The binder studied here covers a largely helical surface of CsoR, the copper-sensing transcriptional repressor of Ruegeria profundi. One stretch of this surface is rich in positively charged side chains, while another mixes charged and polar groups with exposed hydrophobic ones. The binder is a nanobody of 119 residues, numbered sequentially along its chain rather than by an antibody scheme. All structures and binding outcomes below come from computation, not from measurement.

Target sequence: MTLDTRNSHPQISARLKRANGHLAKVIQMLDDQAPPADIAQQLFAVEKAIAIAKRVLIYDHIEHCLSPDGQSDSPDIESLKTITKYL

Starting nanobody: QVQLVESGGGLVQPGGSLRLSCAASGSRRRLNDVGWYRQAPGEQRESVASMDDDGITWYADSVKGRFTISRDNAKNTVALQMNSLKPEDTAVYYCHADVYTDITLDEYWGQGTQVTVSS

Folding the sequences together gives this model.
Amino acid sequence: MTLDTRNSHPQISARLKRANGHLAKVIQMLDDQAPPADIAQQLFAVEKAIAIAKRVLIYDHIEHCLSPDGQSDSPDIESLKTITKYL
Amino acid sequence: QVQLVESGGGLVQPGGSLRLSCAASGSRRRLNDVGWYRQAPGEQRESVASMDDDGITWYADSVKGRFTISRDNAKNTVALQMNSLKPEDTAVYYCHADVYTDITLDEYWGQGTQVTVSS
Repeated sequence: MTLDTRNSHPQISARLKRANGHLAKVIQMLDDQAPPADIAQQLFAVEKAIAIAKRVLIYDHIEHCLSPDGQSDSPDIESLKTITKYL
Repeated sequence: QVQLVESGGGLVQPGGSLRLSCAASGSRRRLNDVGWYRQAPGEQRESVASMDDDGITWYADSVKGRFTISRDNAKNTVALQMNSLKPEDTAVYYCHADVYTDITLDEYWGQGTQVTVSS
């Protein structure tokens, strides 16, 4: 049940905060009636930034669960199956 | 491993221009997203400009129209052209890059270069 995000949490949070600021700009472009192609381009960039943050989160969890260092002594296969659905 | 080294900072008068450069060395792995951040004394580090691997750029409102980010993927270099500089642009500027691994990306930061805009 307990997720250990201590090692990667600040990086993932920073990535999401950057993406959030960029998304706010896209919303402003909509409010300003910017050309739809410009909006779509910027929104695509935001989507990719969020996907990267998600990948970092999931991969770090997988590495943590499989680490021989003992942070997770028994790999929880069901936890790994669950989180990998979202890749 | 990968090292990011900035250059091009210095002292410049208001209205002047500087071009910052950032070179990635140590690995031939490709850069993904790249960007420039800055931190003024007593302030938090803030994003100034970024470019993703498709070349899509983003700029902070405070620099839009004055700064231009560019990159050369063959040389693994990133640049920031800064025009019409203002005293408020005074800060340490840091290069940032994501570098591909086999499965995901690793994040790297440069040590920073000082930009001072003052009469």

At the outset, the binder's CDR2 loop lies against target residues 41 to 48 and His22, while CDR3 reaches from target Gln11, Arg15 and Arg18 to Ile52 and Tyr59. Each round edits the binder and compares the result with the reference, meaning the best design so far, initially the starting nanobody.

## Round 1: position 105

Changing Leu105 to Arg in CDR3 is predicted to impair binding. The leucine rests against target Ile52, whereas the arginine variant cannot be placed reliably on the target. A likely reason is that a positive charge replaces a hydrophobic contact close to the target's own Arg15 and Arg18.

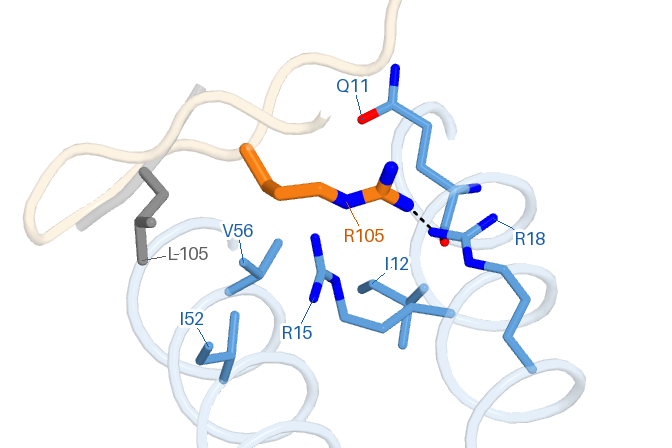
Leu105 to Arg near target Arg15, Arg18 and Ile52, with the old side chain in gray, the new one in orange and target residues in blue. The close-ups each come from a single predicted structure, whose polar contacts are dashed; the text follows the consensus of the predictions, so the two can differ.

## Round 2: positions 56, 57 and 96

With Ile56 to Asn, Thr57 to Asn and His96 to Tyr, predicted binding is reduced. In the reference, Ile56 nestles against target Gln41, Phe44 and Ala45, the Thr57 backbone hydrogen-bonds to target Gln42, and His96 grazes target Arg18. The variant's position is uncertain. Polar asparagine may suit the Phe44 patch poorly, but the three effects cannot be separated.

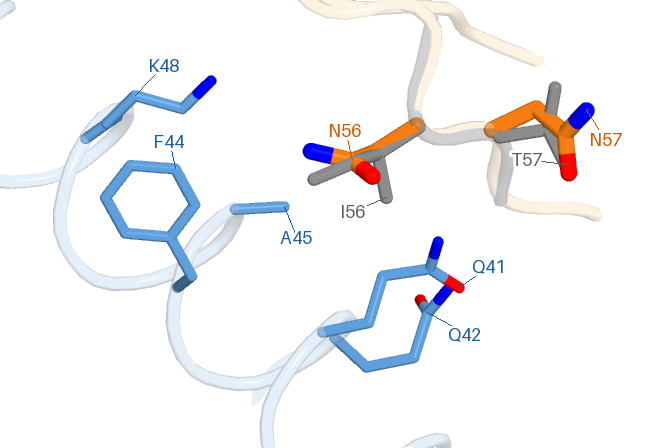
Ile56 to Asn and Thr57 to Asn, overlaid on the reference pose beside target Gln41, Gln42, Phe44 and Ala45.

## Round 3: positions 32, 54 and 104

Asn32 to Gln, Asp54 to Leu and Thr104 to Tyr together give a predicted loss. Binder Asn32 only brushes target Ile52, but Asp54 forms a salt bridge with target Lys48 and Thr104 leans on target Tyr59. No dependable arrangement emerges for the variant. Leucine cannot pair with lysine, which may be part of the cost.

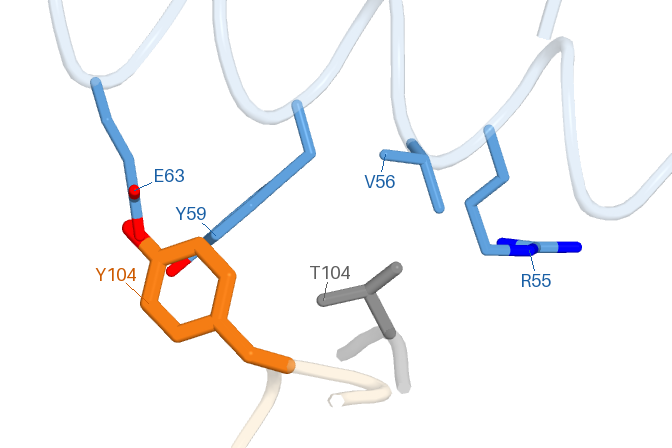
Thr104 to Tyr, superimposed on the reference pose near target Arg55, Val56 and Tyr59.

## Round 4: positions 52, 57 and 104

The combination of Asp52 to Gln, Thr57 to Leu and Thr104 to Leu is expected to hurt. Like its neighbours Asp53 and Asp54, binder Asp52 pairs with target Lys48, and glutamine removes that charge. The other edits alter residues touching target Gln42 and Tyr59. With the variant's placement unresolved, weaker attraction to the lysine is only one possible cause.

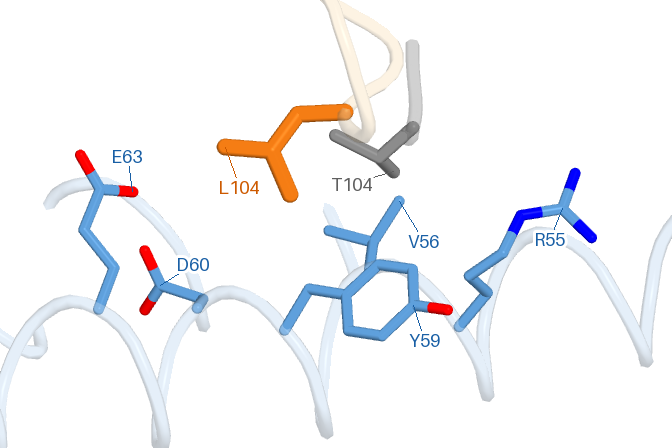
Thr104 to Leu among target Arg55, Val56, Tyr59 and Asp60.

## Round 5: positions 52, 56 and 103

Predicted binding is weaker with Asp52 to Tyr, Ile56 to Leu and Ile103 to Leu. Tyrosine gives up the charge facing target Lys48. The leucines stay hydrophobic but move the side-chain branch point, which could change the fit against target Phe44 and Tyr59 respectively. The model settles on no clear complex, so these remain inferences.

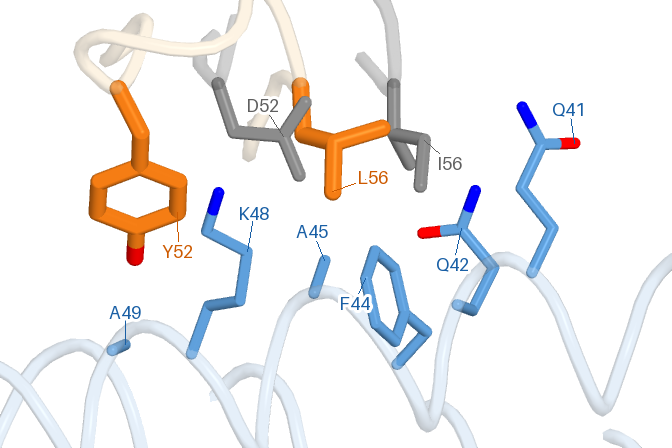
Ile56 to Leu and Asp52 to Tyr beside target Phe44, Ala45 and Lys48.

## Round 6: position 98

Asp98 to Tyr, made alone in CDR3, reduces predicted binding. The aspartate forms a salt bridge with target Arg15, and the tyrosine variant has no trustworthy placement. Although aromatic rings can stack with arginine, this position appears better served by a compact negative side chain.

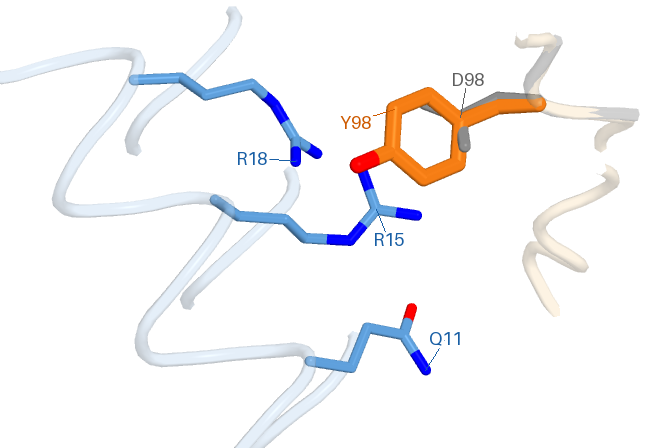
Asp98 to Tyr, laid over the reference pose near target Gln11, Arg15 and Arg18.

## Round 7: positions 56, 57 and 96

A predicted loss follows Ile56 to Ser, Thr57 to His and His96 to Asn. Serine offers little to cover target Phe44 and Ala45. The bond from binder residue 57 to target Gln42 uses the backbone and could in principle survive, and His96 has only a faint contact with target Arg18 to lose. The variant is too poorly located to tell which contacts persist.

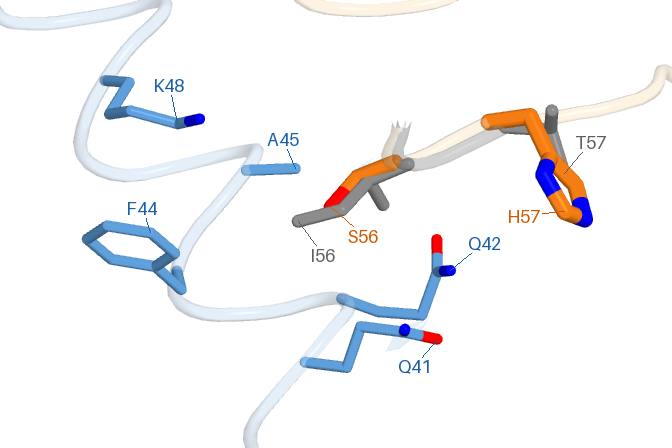
Ile56 to Ser and Thr57 to His, overlaid on the reference pose by target Gln42, Phe44 and Ala45.

## Round 8: position 58

Trp58 to Phe in CDR2 is predicted to improve binding. Tryptophan lies against target His22, and phenylalanine keeps that contact while also meeting target Lys25. The smaller ring may fit more snugly between the histidine and the hydrocarbon stem of the lysine. The edit is carried forward into a new reference.

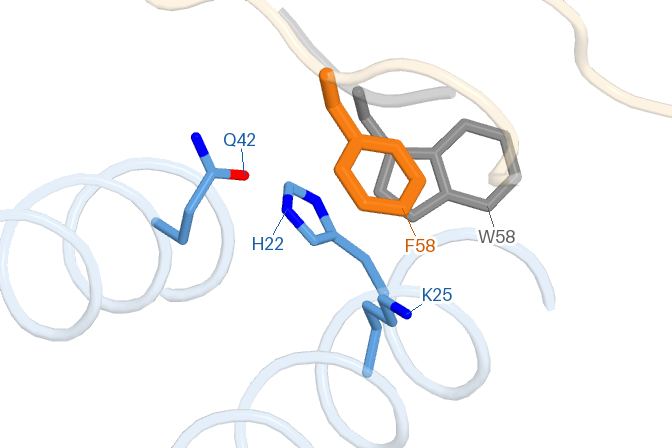
Trp58 to Phe beside target His22, Lys25 and Gln42.

## Round 9: positions 54, 57 and 103

Asp54 to Ser, Thr57 to Gly and Ile103 to Met produce a large predicted loss, and the variant has no well-defined position. Serine lacks the charge that meets target Lys48, glycine may loosen the backbone bonded to target Gln42, and methionine puts a more flexible chain where isoleucine touches target Tyr59. Any of these could contribute.

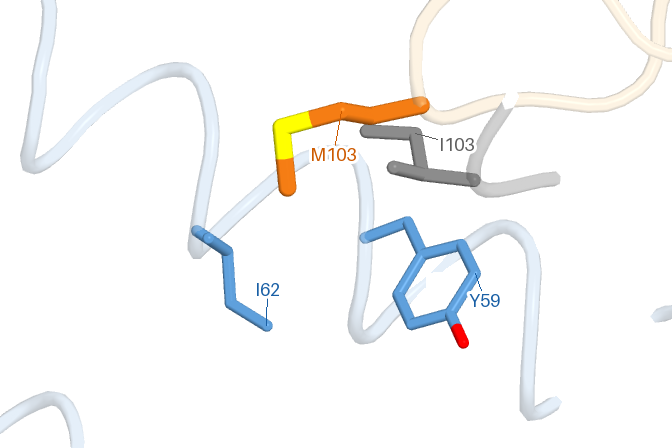
Ile103 to Met near target Tyr59 and Ile62.

## Round 10: positions 56, 104 and 105

With Ile56 to Ser, Thr104 to Met and Leu105 to Asp, predicted binding is much weaker. In the current reference, Thr104 and Leu105 only skim the target around Arg55 and Val56, while Ile56 still covers the target's Phe44 patch. No reliable complex is obtained. Serine shrinks that cover, and aspartate brings charge toward the hydrophobic target residues Ile52 and Val56, both plausible penalties.

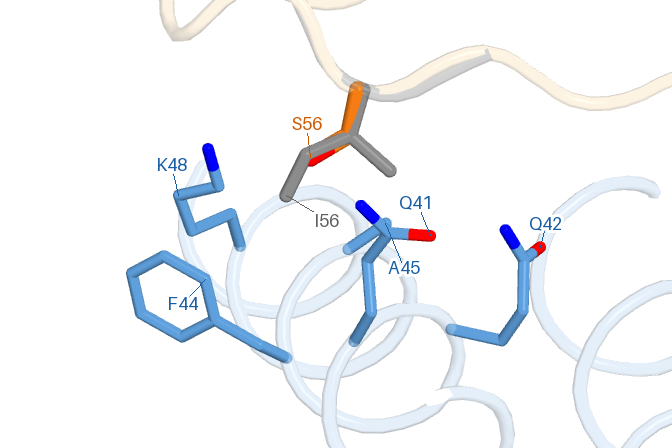
Ile56 to Ser, superimposed on the reference pose by target Gln41, Phe44 and Ala45.

## Round 11: positions 58, 98 and 103

Phe58 to His, Asp98 to Tyr and Ile103 to Phe are together expected to hurt considerably. The variant's placement is unclear. Tyrosine again removes the salt bridge to target Arg15, an edit already unfavourable alone. Whether a more polar ring at target His22 and Lys25, or a bulkier residue at target Tyr59, adds to the loss is unknown.

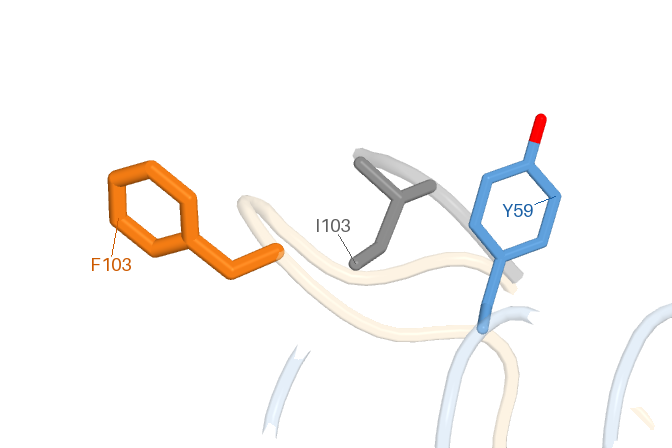
Ile103 to Phe, laid over the reference pose next to target Tyr59.

## Round 12: positions 54, 57 and 98

Predicted binding is sharply reduced by Asp54 to Ile, Thr57 to Ala and Asp98 to Leu. Hydrophobic residues replace the acids paired with target Lys48 and Arg15, and alanine trims the residue whose backbone meets target Gln42. The variant is not placed convincingly, perhaps because attraction to separate basic regions weakens at once.

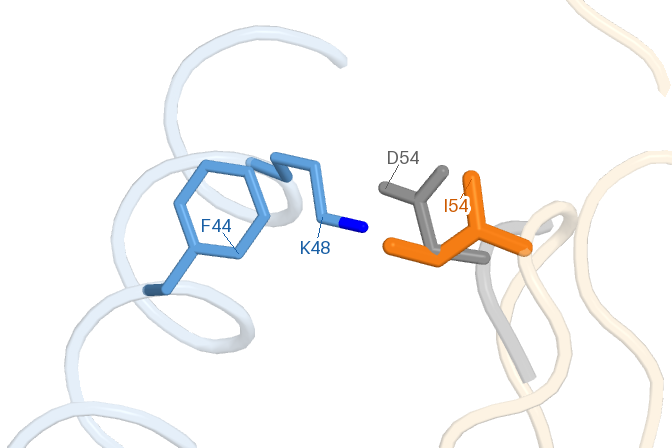
Asp54 to Ile, overlaid on the reference pose near target Phe44 and Lys48.

## Round 13: position 104

Thr104 to Arg in CDR3 brings a predicted gain. The local contacts do not explain it: threonine grazes target Arg55, Val56 and Tyr59, and arginine grazes only Val56.

Elsewhere, binder Asp33 gains a salt bridge to target Arg15, Asp98 gains one to target Arg18, and His96 settles against that same arginine, while binder Asp53 loses its bridge to target Lys48. The benefit may therefore come from a shift in how the binder sits. Arg104 joins Phe58 in the reference.

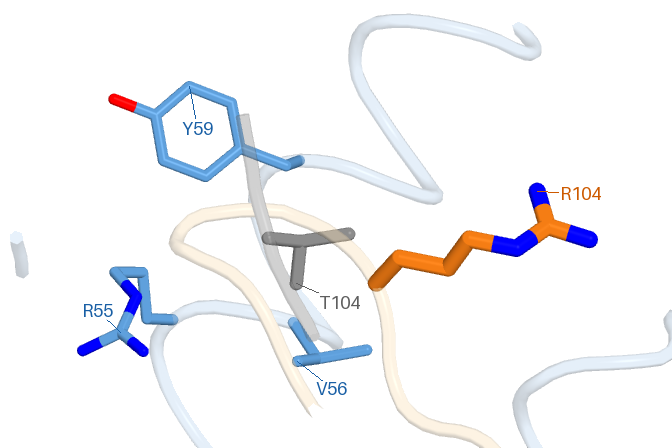
Thr104 to Arg near target Arg55, Val56 and Tyr59.

## Round 14: positions 33, 54 and 100

Asp33 to Trp, Asp54 to Ser and Tyr100 to His are predicted to impair binding severely. The first two remove acids paired with target Arg15 and Lys48, and the third shrinks a ring lying against target Arg15 and Ile52. The variant finds no definite position. Lost charge pairing is a reasonable explanation, though no edit is isolated.

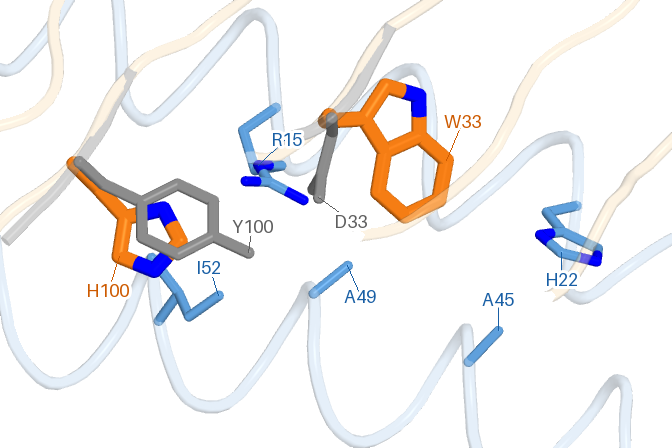
Asp33 to Trp and Tyr100 to His near target Arg15, Ala49 and Ile52.

## Round 15: positions 102, 103 and 105

With Asp102 to Arg, Ile103 to Ser and Leu105 to Ile, predicted binding is improved. Where the aspartate brushes target Arg55 and Tyr59, arginine rests against Tyr59. Serine keeps the isoleucine's contact with that tyrosine and adds a hydrogen bond to target Glu63. Binder Leu105 by now sits against target Gln11, Arg15 and Val56, and isoleucine extends this to Ile12.

Each change makes chemical sense, since arginine associates well with aromatic rings, a hydroxyl suits a carboxylate, and the isoleucines are both hydrophobic. The credit is shared, and all three edits enter the reference.

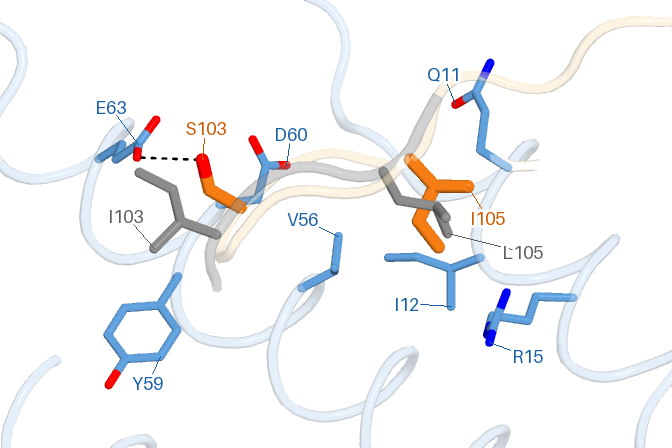
Leu105 to Ile and Ile103 to Ser among target Ile12, Val56, Tyr59 and Glu63.

## Round 16: position 56

Ile56 to Thr gives weaker predicted binding. Threonine keeps the contact with target Gln41 but loses those with Phe44 and Ala45. Both side chains branch at the same carbon, so isoleucine's greater length and hydrophobicity probably matter here. The reference keeps Ile56.

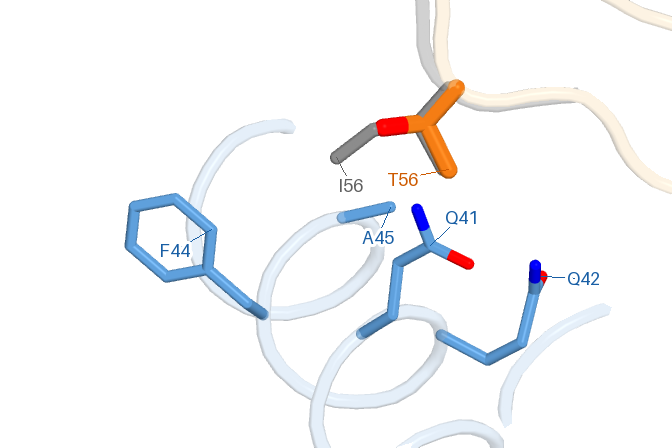
Ile56 to Thr beside target Gln41, Phe44 and Ala45.

## Round 17: positions 33, 102 and 103

Asp33 to Gly, Arg102 to Leu and Ser103 to Ala amount to a predicted loss. Glycine forfeits the salt bridge to target Arg15. Leucine and alanine both still touch target Tyr59, but alanine loses the hydrogen bond to target Glu63 and makes a backbone bond to target Ser8 instead.

Binder Asp53 and Arg104 gain salt bridges to target Lys48 and Asp60 respectively. These apparently fail to offset the losses, which include the contacts of binder His96 with target Arg18 and binder Ile105 with target Ile12. Binder Lys64 also approaches the like-charged target Lys25.

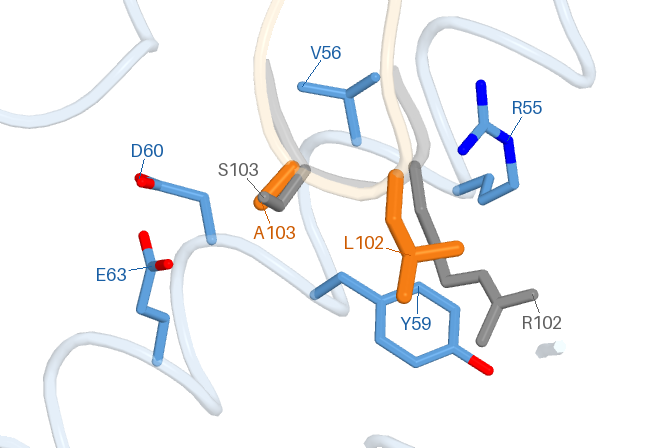
Ser103 to Ala and Arg102 to Leu near target Tyr59, Asp60 and Glu63.

## What the target asks of a binder

The best design is the reference from round 15, carrying Trp58 to Phe, Asp102 to Arg, Ile103 to Ser, Thr104 to Arg and Leu105 to Ile. Its predicted binding is far stronger than that of the starting nanobody, although the modelled interface is only moderately certain.

Final nanobody: QVQLVESGGGLVQPGGSLRLSCAASGSRRRLNDVGWYRQAPGEQRESVASMDDDGITFYADSVKGRFTISRDNAKNTVALQMNSLKPEDTAVYYCHADVYTRSRIDEYWGQGTQVTVSS

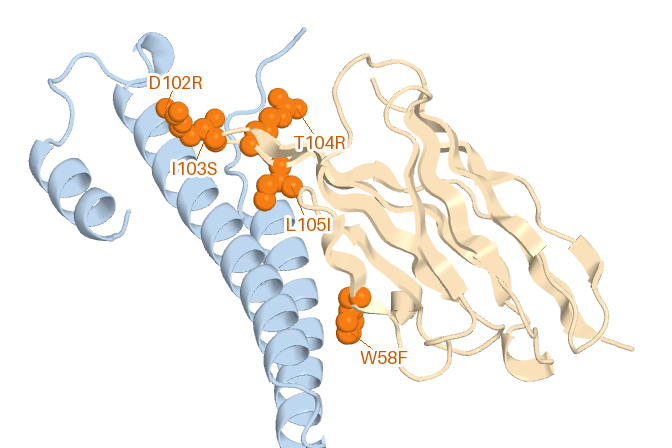
The final complex, with the target in pale blue, the binder in pale orange and the side chains that differ from the start as orange spheres.

The predictions favour acidic side chains opposite the target's basic ones: binder Asp33 and Asp98 at Arg15, Asp98 and Glu107 at Arg18, Asp52 and Asp54 at Lys48, and Asp61 at Lys25. Among these, only Asp98 is tested alone, and Asp61 and Glu107 are never varied.

They also favour closely fitting hydrophobic residues: binder Ile56 on target Phe44 and Ala45, Phe58 on target His22 and Lys25, and a nonpolar residue at 105 by target Ile12 and Val56. Binder Tyr100 against target Arg15 and Ile52, His96 against target Arg18, and the Thr57 backbone bond to target Gln42 support this arrangement. Near target Tyr59 and Glu63, the preferred binder combines Arg102 with a hydrogen-bonding Ser103, while Arg104 seems to help indirectly.

The changes to avoid, on these predictions, are removing the acids that face target Arg15 and Lys48, making binder position 56 smaller or more polar, and placing a charge at binder position 105.